The starting design was a 63-residue minibinder whose helices and connecting loops lay across strands, loops and a helix of its target, a bacterial protein of the Inovirus Gp2 family.

Target sequence: MRYITKTNVITMDGKTWWINARKSGVYSAMLKKMIGQLEAMLSHHSKVNVIRFDLKQNVYTEKNTQITTFNRRLFKWLKRHYKLKRIGFIWCREQETAKHQHYHYVLILDGHKVEKAGLIANKVKIIWSEISGSYWLPKNCYYNLKRNDYKETQSAIFRISYLAKARGKSYRPPQTKDYGTSRIKPNTG

Starting design: MTKEEQAAIIAAAMKKRGFSDQFISDFTYEFREGELPGNLDQFLALIRKFPSVKELLEINARQ

The two are predicted to dock like this:
Amino acid sequence: MRYITKTNVITMDGKTWWINARKSGVYSAMLKKMIGQLEAMLSHHSKVNVIRFDLKQNVYTEKNTQITTFNRRLFKWLKRHYKLKRIGFIWCREQETAKHQHYHYVLILDGHKVEKAGLIANKVKIIWSEISGSYWLPKNCYYNLKRNDYKETQSAIFRISYLAKARGKSYRPPQTKDYGTSRIKPNTG
Amino acid sequence: MTKEEQAAIIAAAMKKRGFSDQFISDFTYEFREGELPGNLDQFLALIRKFPSVKELLEINARQ
């Protein structure tokens, strides 16, 4: 059983963040993992580019195979094109009343190597079309975050917290994950 | 009181507490859409208690 918080704030590591709790609330452990990946990326890079987009499937699938294939192809291209050392990412799987699942997705990238997200948004559309055959529904949601820019980080966390909402996540087999994140370890030195 | 009027009150309170215009715009949009839990009084109480992260960290550092 996963704990759901319905408050508009969450406290993590002595910091309080305003979150988009939605009517259903957010899974608190899931959200903490998502915020943790943003903070881990900022611990390695003095600035990051945060890119938010949606991916819709043209068919229901029990497993997350299409998002796994998408990740593999996108990360290969990102590493080759931008020479990235690490890629932060967050996705969640939702469906609610739709015929097919969709994914909300967040990329967190080294802001010294990626400043504008337009080329990446276009590549996302191309890769997803090749895998799914369905449309990608882009959301103009780009954040250029500097380490210790708490005002702009708050804005990004509010947007990221939408991915942790409880509503829409129950339309999957129990063994199928409803979210995934990178496993970037913080730079504590 | 309409959602628009309530959103304006929330926005003014958040601006006084040092929230960014971007955050205020995003938060009040979700409020107007009826997507956030709570009522106006609860939001105003939270704004009084939990300002922006930067402001809160500065307050805690001073003790």

All structures and binding outcomes described here were estimated by computation, and none has been measured.

The binder gathered M14, F19, F23, F27, L46 and I47 around W18 on a target strand, while its second helix ran past target F158. On one flank, binder E30 and the loop from E35 to P37 met a polar target loop running from N20 to K23. On the other, the fourth helix rested against target Y150.

The first trial substituted L to Y at position 36, a binder loop residue that lay against target N20. The modelled interaction became much weaker, and the leucine was kept. The tyrosine reached target F158 as well as N20, but binder P37 lost its hold on target N8, and binder S20 its hydrogen bond to target S155. Making room for the ring may have displaced the loop.

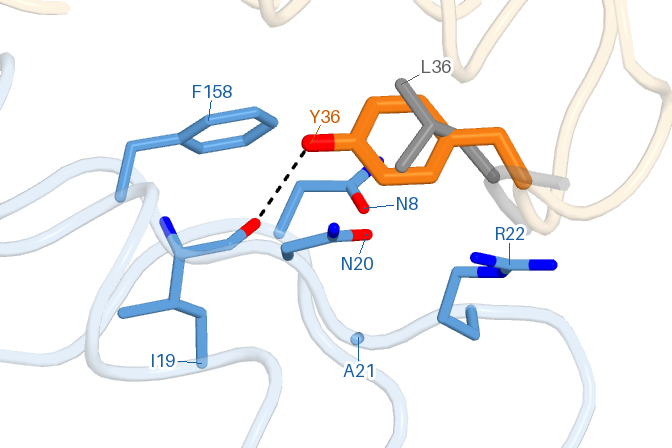
L to Y at position 36, with the old side chain in gray, the new one in orange and target residues, including N8, N20 and F158, in blue. These views use one predicted model apiece and draw its polar contacts as dashes; the text goes by what most predictions agree on, which may be fewer bonds.

In the fourth helix, L to V at position 57 shortened a side chain that leaned on target Y150. Predicted affinity was essentially unchanged, and the starting design remained the best so far. The valine only grazed Y150, suggesting that close packing from this position contributed little.

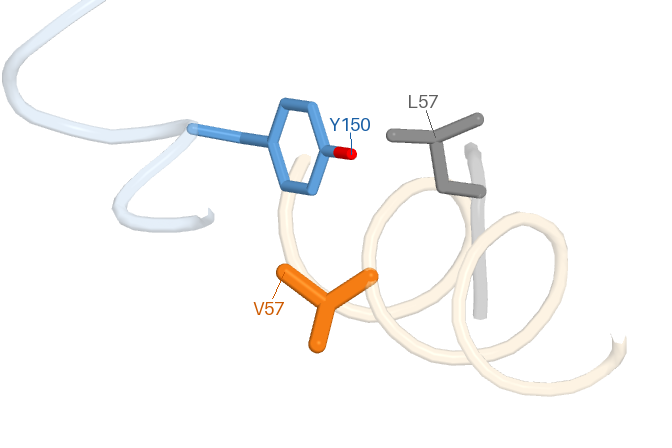
L to V at position 57 beside target Y150, with the old binder superimposed on the new pose.

The next trial made I to Y at position 47, where the third helix met target W18. This variant was predicted to bind far more weakly and was set aside. The tyrosine still touched W18, but binder M14 no longer did, and the hydrogen bond from binder S20 to target S155 disappeared. The larger side chain probably crowded its neighbours around the tryptophan.

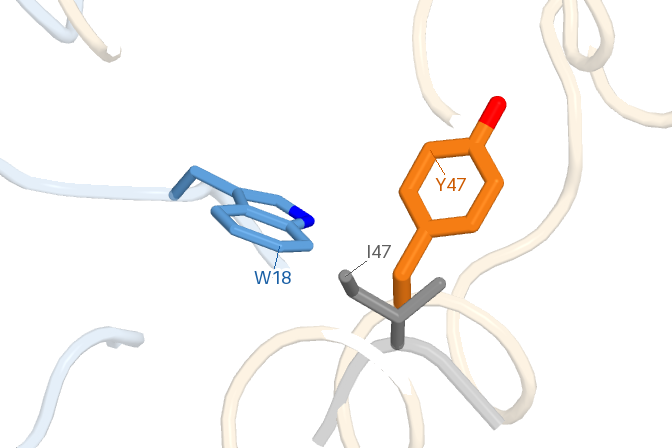
I to Y at position 47, shown with target W18.

Two substitutions then came together: M to F at position 14 and E to N at position 35. The methionine, in the first helix, had touched target W18. The loop glutamate had formed salt bridges with target R22 and R167 and a backbone hydrogen bond with target K23. Predicted affinity increased, making this the best design so far. Binder F14 lay against W18, while N35 gave up the salt bridges but kept the backbone bond and the packing against R22. An aromatic ring may have fitted the tryptophan better than flexible methionine, although the gain could not be assigned to either substitution alone.

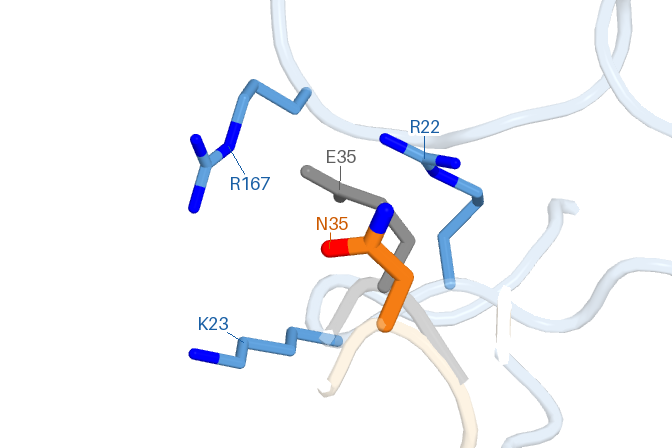
E to N at position 35, with target R22, K23 and R167.

On that background, F to W at position 23 enlarged a second-helix residue seated among target W18, Q154, S155 and F158. The result was far inferior by the score, so phenylalanine stayed. The binder could not be placed reliably, leaving no new contacts to interpret. The indole was plausibly too bulky for the space between the target's strand and helix.

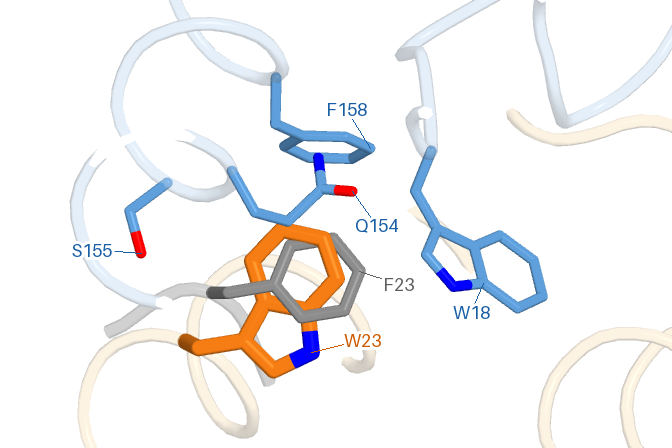
F to W at position 23, with target W18, Q154, S155 and F158.

The substitution A to E at position 13 altered a first-helix residue with no consistent contact to the target. The modelled interaction stayed about as strong, and the change was not carried forward. The glutamate found no lasting partner either, which probably explained why the added charge mattered so little.

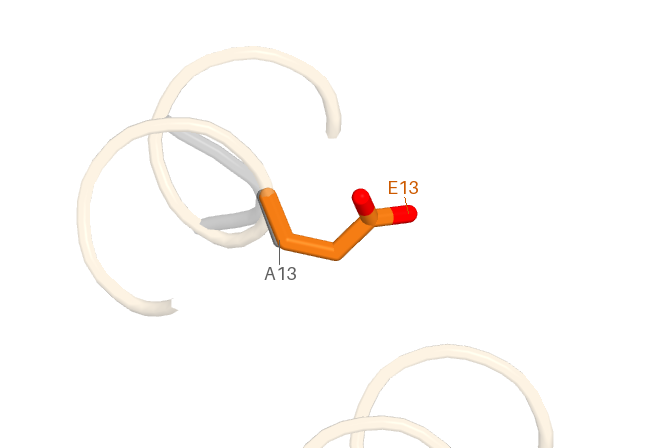
A to E at position 13, with no target residue near enough to be drawn.

Back in the loop, P to D at position 37 replaced a proline that touched target N8 and A21 and hydrogen-bonded to N8 through its backbone. The variant was predicted to bind more tightly and became the best design so far. The aspartate lay against target K23 instead, and the backbone of binder G34 gained a hydrogen bond to that lysine, while binder L36 left target N20. Farther away, binder L46 reached target V9 and binder P51 reached target T16. Removing the rigid proline may have let the binder settle differently, with the acid suiting the nearby lysine even though no salt bridge appeared.

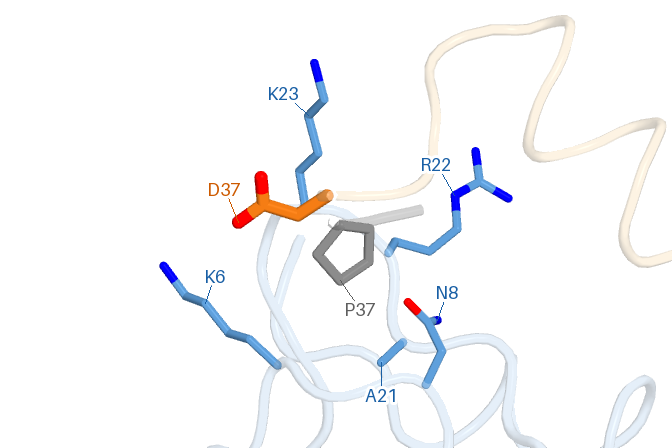
P to D at position 37, with target residues including N8, A21 and K23.

The following trial, L to I at position 46, changed a third-helix residue that spanned target V9 and W18. Predicted affinity decreased, and leucine was retained. The isoleucine touched W18 but not V9, and binder P51 parted from target T16. Since the two side chains are equal in size, the likely cause was shape: branching nearer the backbone changes where the tip can reach.

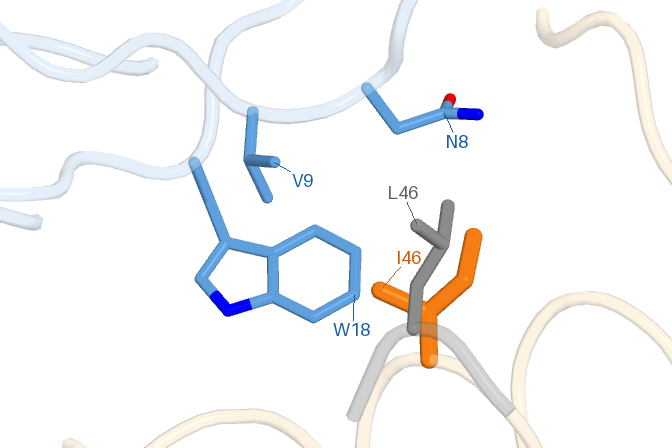
L to I at position 46, with target N8, V9 and W18.

Another trial paired D to F at position 26 with L to K at position 56. The aspartate, in the second helix, had rested on target F158, and the leucine, in the fourth, on target T16 and Y150. The modelled interaction got weaker, and neither was adopted. Binder F26 added contact with target R159, but binder E30 stopped packing against target N20 and F158, and K56 merely brushed target G14 and T16. Either crowding near F158 or looser packing of the fourth helix could have been responsible.

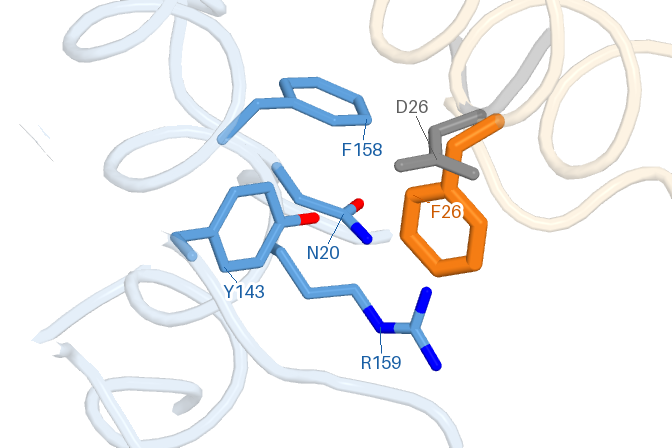
D to F at position 26, with target N20, Y143, F158 and R159.

With F to Y at position 19, a hydroxyl was added to a binder loop residue that touched target W18 and Q154. This design was inferior by the score and was dropped. The tyrosine preserved that packing and hydrogen-bonded to W18, while binder P51 lost target T16. The new bond may not have repaid the cost of taking a polar group out of water.

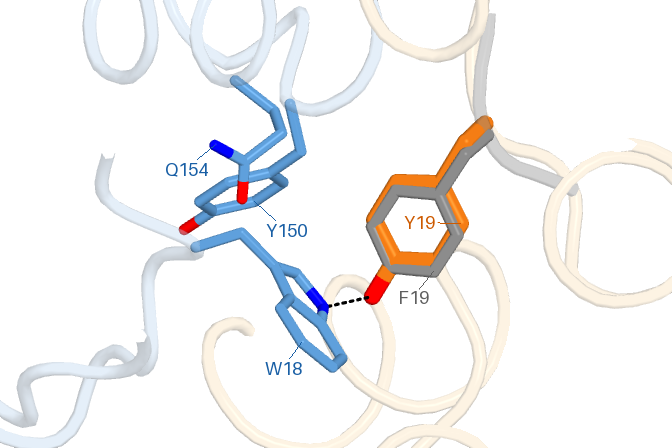
F to Y at position 19, with target W18, Y150 and Q154.

Next, F to V at position 23 put a small branched side chain in place of the ring that contacted target W18, Q154, S155 and F158. Predicted affinity decreased sharply, leaving the best design so far unchanged. The valine kept Q154 and S155 but reached neither aromatic residue, and new hydrogen bonds from binder Q22 to target Y143 and S155 did not compensate. Hydrophobic character apparently was not enough without the ring's reach.

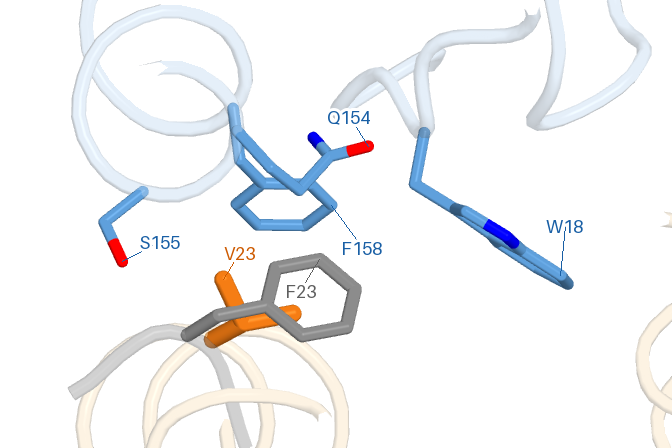
F to V at position 23, among target W18, Q154, S155 and F158.

At the same site, F to S at position 23 exchanged that ring for a small polar group. The binder was predicted to bind much more weakly, and the serine was discarded. No dependable binding geometry emerged. Taken with the tryptophan and valine results, this suggested a site closely matched to phenylalanine in size and shape.

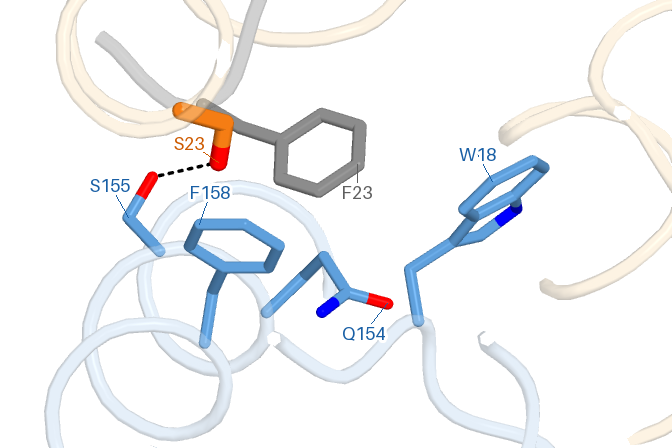
F to S at position 23, shown with target W18, Q154, S155 and F158.

The substitution N to D at position 35 returned a negative charge to the loop residue that lay against target R22 and bonded to the backbone of target K23. The modelled interaction weakened, so asparagine remained. The aspartate kept these contacts and formed a salt bridge with R22, but binder E30 lost a hydrogen bond to target N20, and binder L46 lost target V9. Because E30 already paired with R22, another acid nearby may have disturbed more than it added.

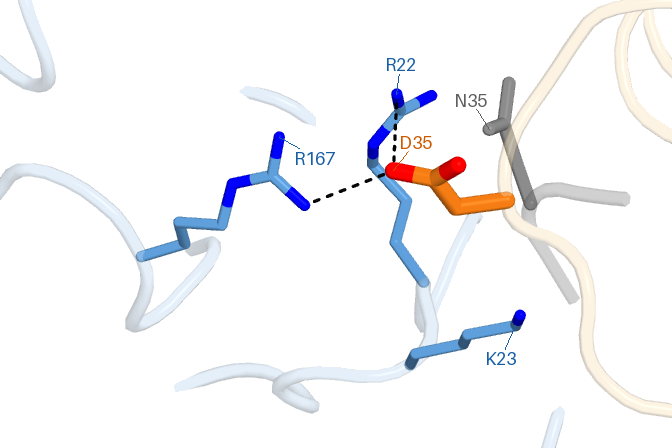
N to D at position 35, with target R22, K23 and R167.

A further trial combined D to V at position 26, which had touched target F158, with I to W at position 47, which had touched target W18. By the score the pair was far inferior, and it was not kept. Binder V26 contacted target F158 and R159, W47 stayed on W18, and binder P51 left target T16. The contacts alone did not explain so large a decline. Excess bulk at position 47 would agree with the earlier tyrosine result, but the valine could also have contributed.

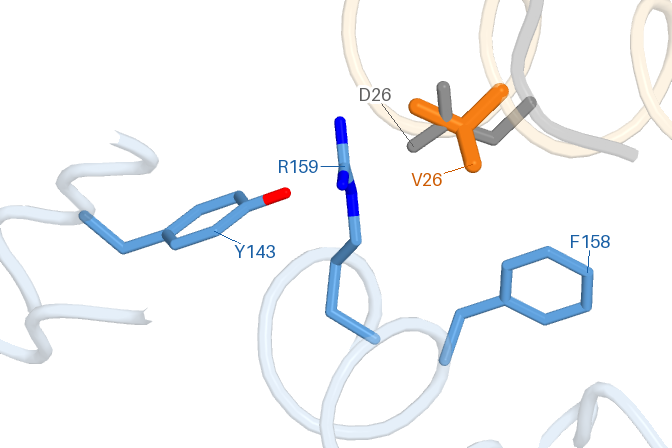
D to V at position 26, with target Y143, F158 and R159.

In the fourth helix, L to Q at position 56 replaced the leucine lying against target T16 and Y150. Predicted affinity increased, and the substitution was carried forward. The glutamine hydrogen-bonded to the backbone of target G14 and T16 and rested against target K15 and Y150, while binder N60 also reached K15. A neutral amide, able to both donate and accept hydrogen bonds, probably suited this accessible stretch of backbone better than leucine or the lysine tried earlier.

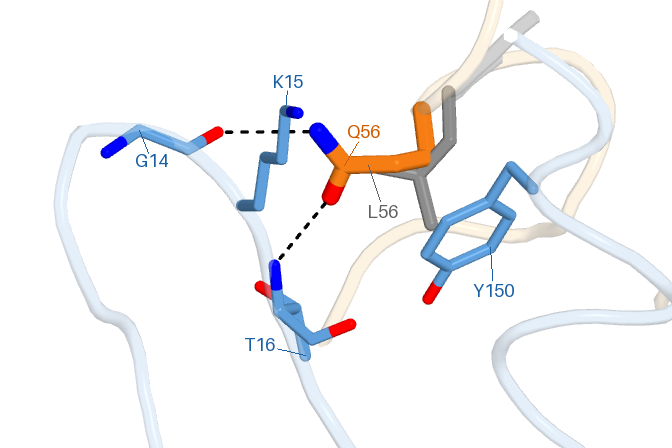
L to Q at position 56, with target G14, K15, T16 and Y150.

That variant was the best of the series. It carried M to F at position 14, E to N at position 35, P to D at position 37 and L to Q at position 56. Its interface was modelled with confidence, and it was predicted to bind far more tightly than the starting design.

Final design: MTKEEQAAIIAAAFKKRGFSDQFISDFTYEFREGNLDGNLDQFLALIRKFPSVKEQLEINARQ

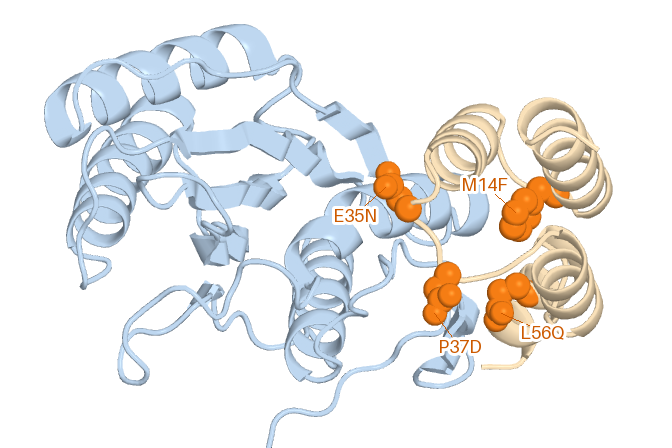
The final complex, with the target in pale blue, the binder in pale orange and the side chains that differ from the start as orange spheres.

For this target, the predictions favored a closely fitted hydrophobic cluster around W18 and F158, supplied by binder F14, F19, F23, F27, L46 and I47. Among the residues tried, position 23 needed phenylalanine, position 19 preferred a ring without a hydroxyl, position 46 preferred leucine, and position 47 did better with isoleucine than with a large aromatic.

At the rim, the predictions favored polar side chains: glutamine at 56 for the backbone of target G14 and T16, neutral asparagine over aspartate at 35 beside target R22, and aspartate over proline at 37, although that residue held no steady contact in the final complex. Binder positions 13 and 57 tolerated the substitutions tried. The changes to avoid were those that resized or reshaped the core at positions 23, 46 and 47, or that added a hydrogen bond or salt bridge at the expense of existing packing.